What a nanobody needs to hold the TsaE protein

What are we trying to bind? The target is TsaE, the tRNA threonylcarbamoyladenosine biosynthesis protein, here from the unclassified Parcubacteria group; in bacteria it helps make a modified base in tRNA.

Target sequence: MVKHRIFKVIGARDMNRVAKWIMGYVHSGLRSRATVLALKGDLGTGKTTFVKALSNVCRAQSRAVSPSFVLLRTYKSADNTKIHHIDAWRISSRDMGYLGFDAIVQDPRAIVCVEWADRVKSVMPRRTIWMNFQHISINERKVTVKFFV

And where does the binder sit? The site joins a loop from R63 to S68, helical stretches that include L71, D95, Y98 and L99, and strand residues such as K82 and H84. Greasy patches lie beside charged ones: R63, K76 and K82 are basic, D95 and D107 acidic.

The binder is a nanobody, numbered sequentially along its chain.

Starting design: QVQLQESGGGLVQAGGSLRLSCTVSGRTESLLIKGWFRQAAGKGREFVAAMIWRSGNTYHTDSVKGRFTISKDSAKNTMYLQMNSLKPEDTAVYYCAHEGLTSSSNGYTITVNWGQGTQVTVSS

Structure prediction before any mutation:
């Protein structure tokens, strides 16, 4: 069953509220696979701000544990959660596989954030959580989360 | 131990060309992505170019697109960076890096290895 949750986000710091909700959802169930978040929205709508908020909520290390070839960053948190941030702007669905995406999405301790996931829809897991970031005004964003129960 | 060895750096006049090489030895891990970073004096290390090793698909930072070409020789386990139309702002230490993924009972580990760097100096 698919459900939607809508957040009215005022200012960049308020993105922490969205990240906390995501982590509550992640922890509320027994997971056999990674939680995959597809981040949609135009530049400047808060996608990167959300990933930073998520890593802060998880108390992840501020420095990535991999060098980031601009395509993939990995952060490790104190509770052994891994946060992978993938920018799919310039990569194909086949290259997602060659980057190890299949192994990453099998890890129940991983949260995988994919920006520009529309470009790689064919490899996104069926139960991917789609997050749509929309500009409303100079200090307001709307974040719509589509998730499964 | 995995080792990366760069070569081909040097001094060249603006508008000139250089070809950098990176050879990997001692490695048994699955190679995901291999590429080049550079570090100018007083700056942080920045991305230059990368290749998804198995597909050969390449990615470049905007400032070098059209001027630098990354390629490989799989038989020699060697990656190249052809640098054309060099500018003084390309002056930096260039580092080769590779990222591998190793599966384990607890999931996976991403490992990163760096070369020692090779100096590229572009004079006016």
């Amino acid at each position: 069953m698919v459900k939607h949750r809508i957040f009215k986000v005022i200012g960049a710091r308020d993105m922490n509220r969205v990240a906390k909700w995501i982590m509550g959802y992640v922890h509320s169930g027994l997971r056999s696979r990674a939680t995959v978040l597809a981040l949609k929205g135009d530049l400047g709508t808060g996608k990167t701000t959300f990933v930073k908020a998520l890593s802060n909520v998880c108390r992840a290390q501020s420095r990535a544990v991999s060098p980031s070839f601009v395509l993939l960053r990995t952060y490790k948190s104190a509770d052994n959660t891994k946060i992978h941030h993938i920018d799919a702007w310039r990569i194909s669905s086949r290259d997602m596989g060659y980057l190890g995406f299949d192994a990453i999405v099998q890890d129940p301790r991983a949260i995988v954030c994919v920006e520009w996931a529309d470009r790689v829809k064919s490899v996104m897991p069926r139960r991917t959580i789609w997050m749509n970031f929309q500009h409303i005004s100079i200090n307001e964003r709307k974040v719509t989360v589509k998730f499964f129960v | 131990q995995v080792q990366l060895q760069e070569s081909g750096g040097g001094l060249v006049q603006a508008g000139g060309s250089l070809r950098l090489s990176c050879t990997v030895s001692g490695r048994t891990e699955s190679l995901l992505i291999k590429g080049w970073f550079r570090q100018a004096a007083g700056k942080g290390r920045e991305f230059v170019a990368a290749m998804i090793w198995r597909s050969g698909n390449t990615y470049h930072t905007d400032s070098v697109k059209g001027r630098f070409t990354i390629s490989k020789d799989s038989a020699k386990n060697t990656m190249y960076l052809q640098m054309n139309s060099l500018k003084p702002e390309d002056t930096a230490v260039y580092y080769c890096a590779h990222e591998g993924l190793t599966s384990s009972s607890n999931g996976y580990t991403i490992t990163v290895n760096w070369g020692q760097g090779t100096q590229v100096t572009v004079s006016s």

In its modelled complex, CDR2 faces D95 and Y98, Y108 in CDR3 reaches K82 and H84, and V112 rests on S66 and P67. Structures and binding effects alike are judged in silico, from how well a model rates the interface; nothing here is measured. Each mutant is built on the current lead, which changes only when a mutant is predicted to beat it.

1. Is the interaction with the target likely to be reinforced by R54→L/A97→Q? In the starting design, R54 in CDR2 packs against the target's Y98, while A97 in CDR3 only grazes F69. No, it is likely undermined, and the starting design remains the current lead. The model cannot place either new side chain reliably, so the contacts leave the cause open, and neither substitution can be blamed alone.

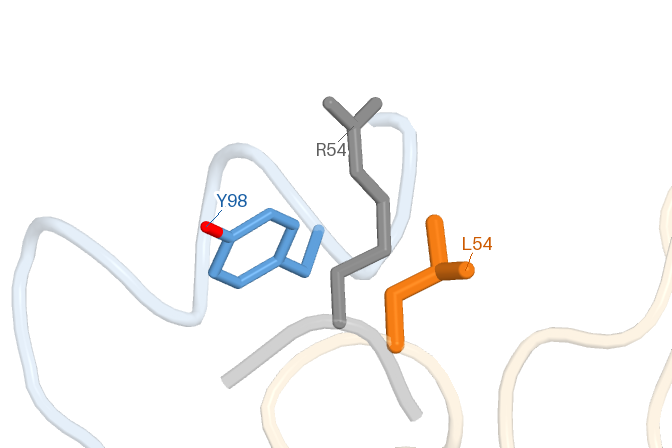
R54→L beside the target's Y98, with the old side chain in gray, the new one in orange and the target in blue. The close-ups each come from a single predicted structure, whose polar contacts are dashed; only those that persist from model to model count as bonds in the text.

2. What is the binding verdict on N57→R? N57, in CDR2, hydrogen-bonds to the target's D95 and packs against it. The prediction is favorable: stronger binding, and this mutant becomes the current lead. R57 now forms a salt bridge with D95 and also packs on I91. The likely reason is charge, since a positive arginine suits a negative aspartate better than a neutral asparagine does. This substitution stands alone, so the predicted gain is its own.

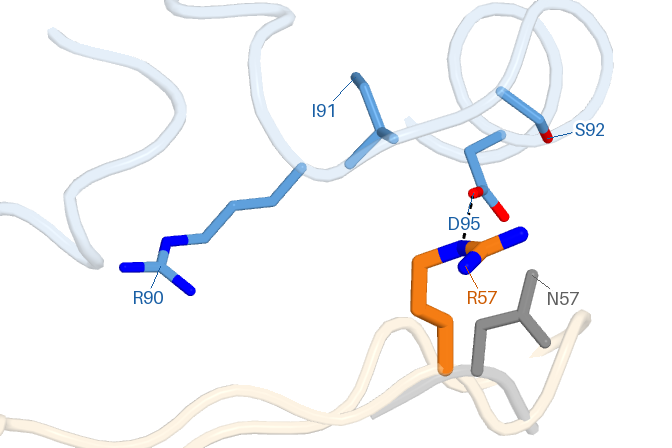
N57→R near the target's R90, I91, S92 and D95.

3. Where does the S55→V/Y108→T mutant stand relative to the current lead in binding the target? S55 hydrogen-bonds to D95 and packs on Y98. Y108 packs on K82, H84, I104 and D107, hydrogen-bonds to H84, and adds a bond from its own backbone to K82. The mutant is predicted to fall far behind, and the lead stays. Neither new residue settles into a dependable position. Valine cannot hydrogen-bond through its side chain and threonine has no aromatic ring, so both ends of the interface probably lose something.

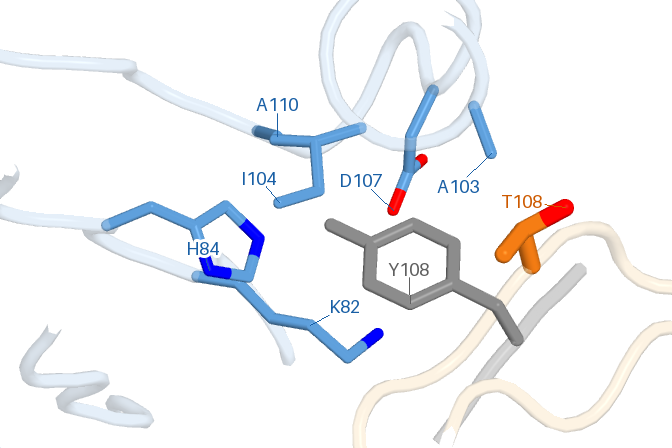
Y108→T among the target's K82, H84, A103, I104, D107 and A110.

4. What is the net effect on binding when the lead is altered to I52→V/Y59→F/Y108→G? I52 packs on L71, I91, D95 and L99 of the target. Y59 packs on F69, L71 and R90, and its side chain hydrogen-bonds to the backbone of F69. Y108 holds the K82 and H84 region as before. The expected effect is a large net loss, so the lead is kept. None of the three replacements is modelled with any certainty. Each is smaller than its predecessor, and phenylalanine lacks tyrosine's hydroxyl, so packing and polar contacts both probably suffer; the shares cannot be separated.

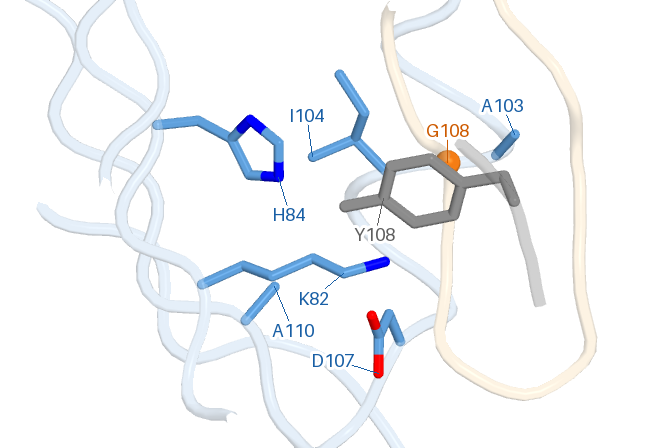
Y108→G, laid onto the earlier design's pose, near the target's K82, H84, A103, I104, D107 and A110.

5. If L101→F/I110→L were made, would you call the result a stronger or a weaker binder? Both residues are in CDR3 and touch the target lightly: L101 at G100 and A103, I110 at L72, T74, H84 and I104. Weaker, by prediction, and the lead does not change. Yet F101 now packs properly on G100 and A103, while L110 keeps the same light touches. The contacts do not explain the loss; they do show that added contact need not mean better predicted binding.

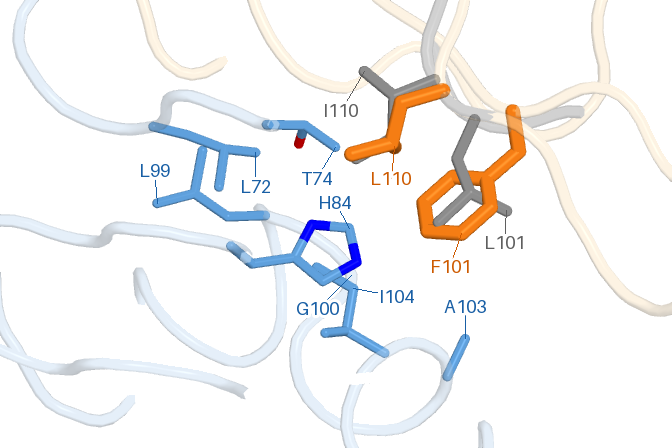
L101→F and I110→L near the target's L72, T74, H84, L99, G100, A103 and I104.

6. What is the impact of R54→Y/S55→E/Y108→L on the binding strength of this nanobody? R54 packs on Y98, S55 hydrogen-bonds to D95 beside it, and Y108 grips K82 and H84. Binding strength is predicted to decrease greatly, and the lead stands. The model gives no trustworthy placement for any of the three. One plausible contributor is S55→E, which brings a negative charge towards the negative D95, but the other two substitutions may matter as much.

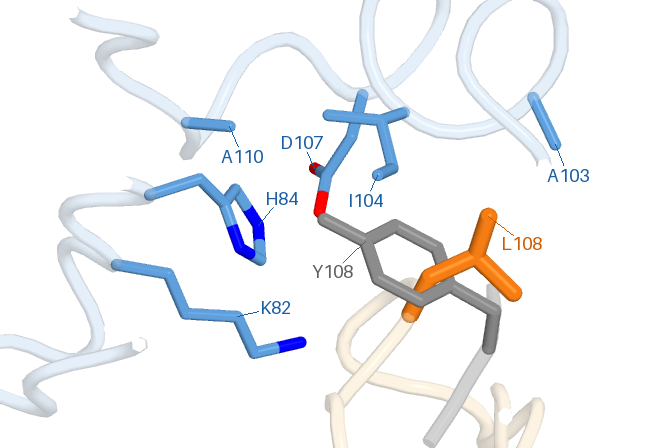
Y108→L near the target's K82, H84, A103, I104, D107 and A110.

7. Would I33→V/T109→D be likely to reinforce the interaction? I33, in CDR1, packs on the target's F69 and L99; T109, in CDR3, has no steady partner. Yes, likely reinforced, and this mutant becomes the current lead. V33 now rests on P67 and S68, and D109 forms a salt bridge with R63. Around them, F37 trades F69 for V65 and S66, and the side chain of Y59 hydrogen-bonds to the backbone of P67 instead of F69. An acid facing a basic residue probably helps, though the pair does not prove which substitution matters.

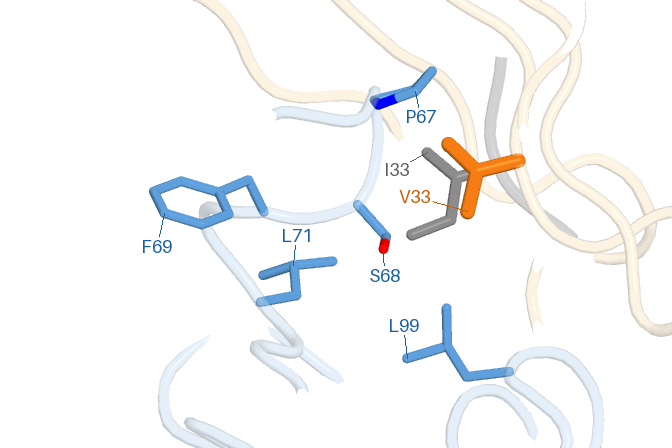
I33→V near the target's P67, S68, F69, L71 and L99.

8. And the binding verdict on K34→A? K34, in CDR1, makes only slight contact with P67. Indifferent: no real change is predicted, so the lead is retained. A34 touches P67 just as slightly. Elsewhere, R57 gains a hydrogen bond to the backbone of R90, while Y59 loses its bond to P67 and Y108 its packing on H84. The lysine's charge has no partner on the target, which probably explains why removing it costs so little.

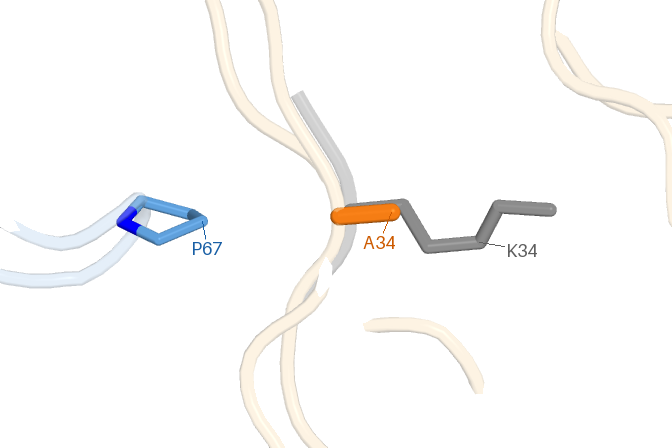
K34→A beside the target's P67.

9. Where would you place the R54→V/E99→Y mutant against the current lead? R54 packs on Y98. E99, in CDR3, hydrogen-bonds to S66 and S68 and to the backbone of S68, and packs on P67 and S68. It is predicted to rank behind, and the lead holds. V54 still packs on Y98, but Y99 only brushes S66, P67 and F69. The whole pose shifts as well: V33 leaves P67 and S68, while Y59 picks up R90. With so much moving, the contacts single out no cause.

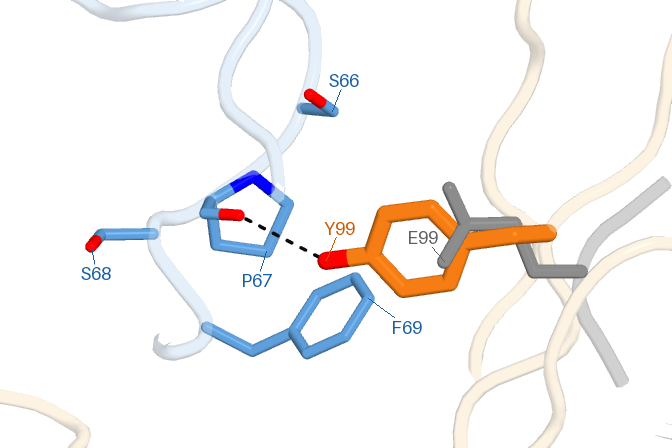
E99→Y near the target's S66, P67, S68 and F69.

10. What does binding gain or lose when the lead becomes G35→K/E99→K/V112→T? All three residues face the same loop: G35 lightly touches P67, E99 makes its hydrogen bonds to S66 and S68, and V112 packs on S66 and P67. A large net loss is expected, and the lead survives. No new side chain finds a position the model trusts. Two long, positive lysines and a more polar threonine probably suit this small, partly greasy patch poorly, but the trio hides their separate effects.

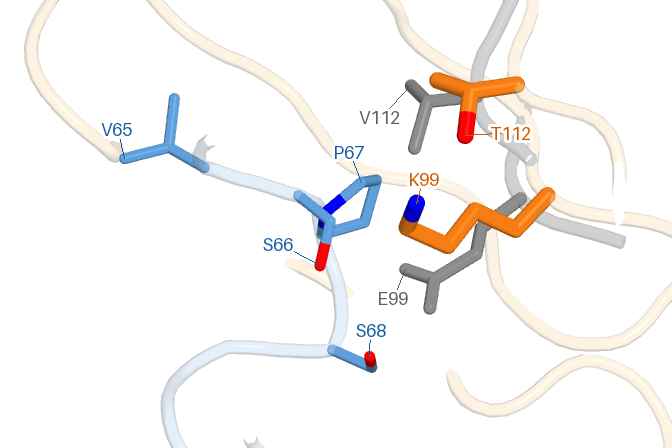
E99→K and V112→T, laid onto the earlier design's pose, near the target's V65, S66, P67 and S68.

11. Would Y59→I/Y108→W/D109→T make a stronger binder or a weaker one? Y59 packs on V70 and L71 and hydrogen-bonds to the backbone of P67, Y108 holds K82 and H84, and D109 pairs with R63. Much weaker, the prediction says, and the lead is unchanged. I59 keeps V70 and L71, but W108 packs only on A103, T109 merely skims K82, and the backbone bond from I110 to R63 disappears. Isoleucine cannot make tyrosine's hydrogen bond and threonine carries no charge, so lost polar contacts are a likely part of the cause.

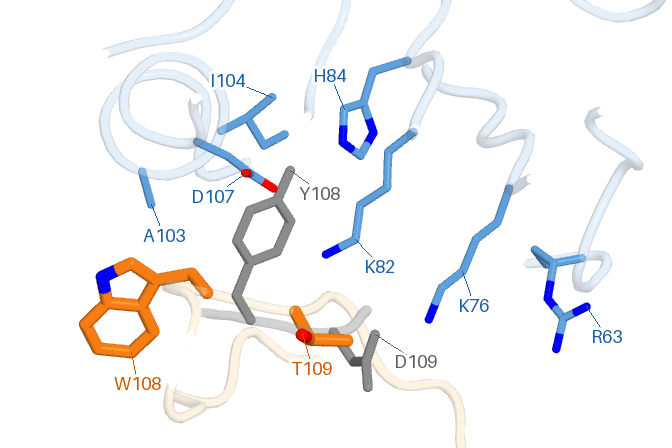
Y108→W and D109→T near the target's R63, K76, K82, H84, A103, I104 and D107.

12. How does A50→G/I52→V/Y59→N affect binding strength? A50 packs on P67, I52 on L71, D95, Y98 and L99, and Y59 on V70 and L71, with its hydrogen bond to P67. Binding strength is predicted to drop sharply, and the lead carries on. The model is unsure where any of the new residues goes. All three are smaller than what they replace, so the middle of CDR2 probably buries less surface.

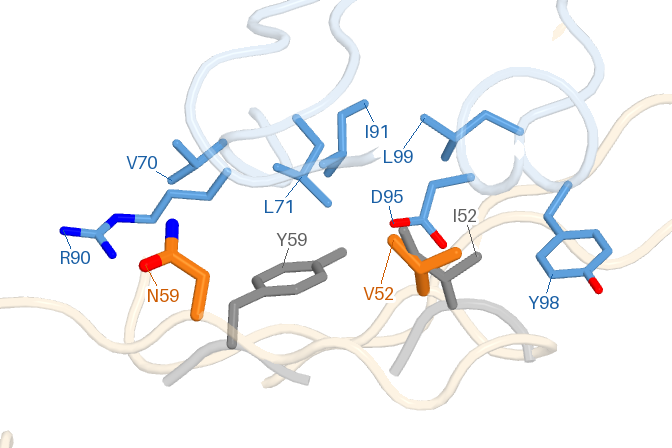
I52→V and Y59→N near the target's V70, L71, R90, I91, D95, Y98 and L99.

13. Is R54→G/E99→I/S104→T likely to reinforce the interaction? R54 packs on Y98, E99 hydrogen-bonds to S66 and S68, and S104 has no lasting contact. No, likely undermined, and the lead remains. G54 hardly reaches Y98, I99 packs on F69, and T104 is as idle as S104 was. V33 moves from P67 and S68 to F69. Isoleucine cannot form glutamate's hydrogen bonds, but three joint substitutions do not show whether that is what counts.

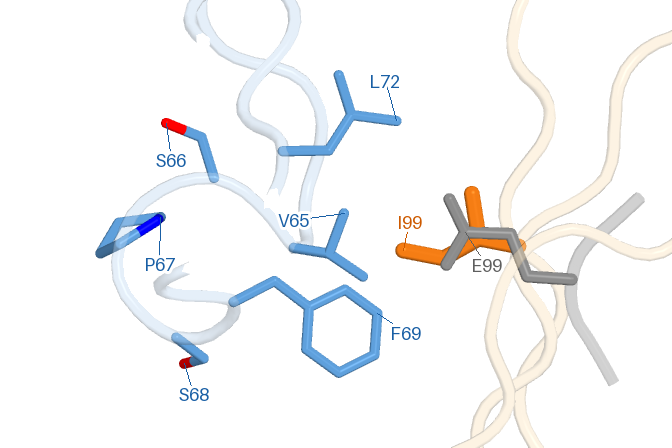
E99→I near the target's V65, S66, P67, S68, F69 and L72.

14. What verdict does V112→G receive? V112 packs on S66 and P67. Unfavorable: weaker binding is predicted, and the lead is not replaced. G112 makes only faint contact with V65 and P67, and the pose shifts so that V33, F37 and A50 all pack on F69. Here the substitution is alone, so the loss belongs to it. Glycine has no side chain to bury against the proline, which is the likely reason.

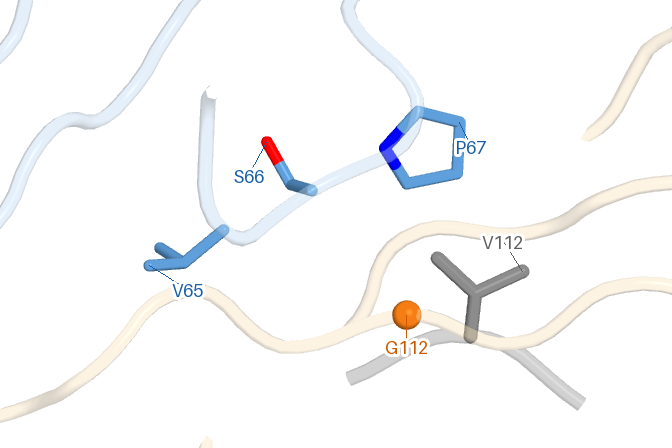
V112→G near the target's V65, S66 and P67.

15. Where does R54→G/T102→V/N106→S stand relative to the current lead? R54 packs on Y98, T102 touches nothing steadily, and N106 lightly meets N80. Ahead, by prediction, and this mutant becomes the current lead. G54 grazes R94 and Y98, V102 still lacks a partner, and S106 lightly touches K76, N80 and K82. Such faint contacts hardly explain a gain, and the credit cannot be divided. Still, R54's packing on Y98 appears dispensable here.

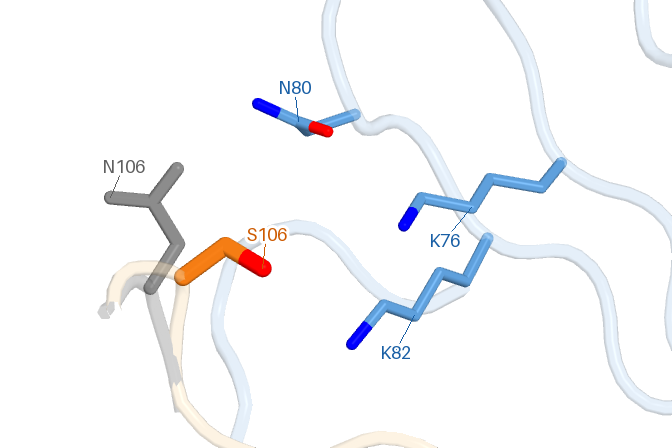
N106→S near the target's K76, N80 and K82.

16. What is the net effect of altering the lead to L32→H/I52→L/Y108→R? L32, in CDR1, packs on the target's L99; I52 covers L71, D95, Y98 and L99; Y108 grips K82 and H84. A heavy net loss in binding is predicted, and the lead stays put. All three new side chains are left without a credible position. Arginine has neither tyrosine's ring nor its hydroxyl, and its positive charge would sit near the positive K82, a likely but unproven part of the trouble.

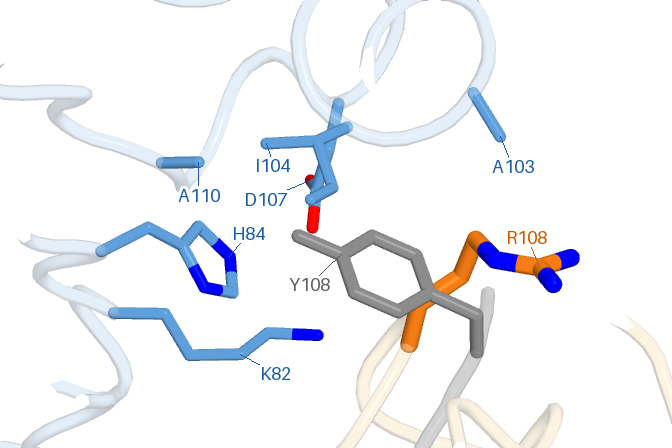
Y108→R near the target's K82, H84, A103, I104, D107 and A110.

17. If V33→I/E99→L were made, would the binder be stronger or weaker? V33 packs on P67 and S68, and E99 hydrogen-bonds to S66 and S68. Neither: it is predicted to be comparable, and the lead is kept. The pose shifts, with I33 packing on the target's F69 and L99, and the binder's new L99 on F69 and L72. Y59 now bonds to the backbone of F69 rather than P67. Fresh greasy contacts probably offset the lost hydrogen bonds.

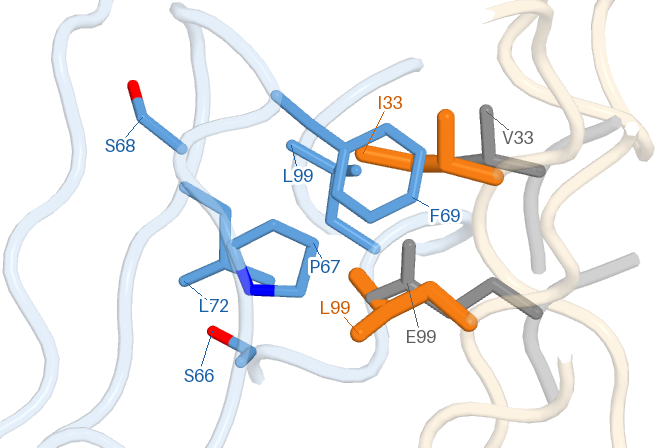
V33→I and E99→L near the target's S66, P67, S68, F69, L72 and L99.

Which design leads overall? It is the mutant from paragraph 15, which carries I33→V, R54→G, N57→R, T102→V, N106→S and T109→D relative to the start. It is predicted to bind far better than the starting design, though its modelled interface earns only moderate confidence. In that model D109 pairs with K76 rather than R63.

Final design: QVQLQESGGGLVQAGGSLRLSCTVSGRTESLLVKGWFRQAAGKGREFVAAMIWGSGRTYHTDSVKGRFTISKDSAKNTMYLQMNSLKPEDTAVYYCAHEGLVSSSSGYDITVNWGQGTQVTVSS

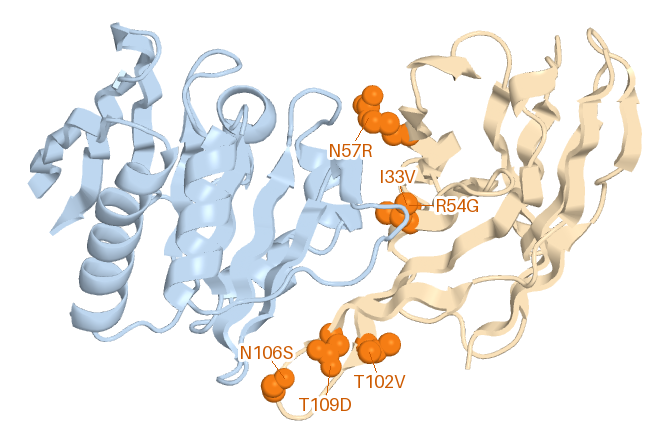
The whole final complex, with the target in pale blue, the binder in pale orange and the side chains that differ from the start as orange spheres.

So what does this target want from a binder? The clearest lessons come from single substitutions. At position 57 the predictions favor a positive side chain to meet D95. At 112 they favor a greasy one, such as valine, against S66 and P67, and disfavor glycine. At 34 the lysine is optional.

The rest carries more doubt, because substitutions came together. Keep tyrosine at 108: threonine, glycine, leucine, tryptophan and arginine all appear in mutants predicted to be far worse. Tyrosine at 59 and isoleucine at 52 look similarly worth keeping, as does serine at 55, near D95. An acid at 109 is favored, close to the basic R63 and K76.

Where is there freedom? Position 33 accepts valine or isoleucine, and 54 can be glycine in the right company. Glutamate at 99 makes good hydrogen bonds, yet leucine with isoleucine at 33 holds level, so it is useful rather than proven essential. What should be avoided? The predictions warn against shrinking the CDR2 residues that pack on the target, adding negative charge beside D95, and assuming that more contact always means stronger binding.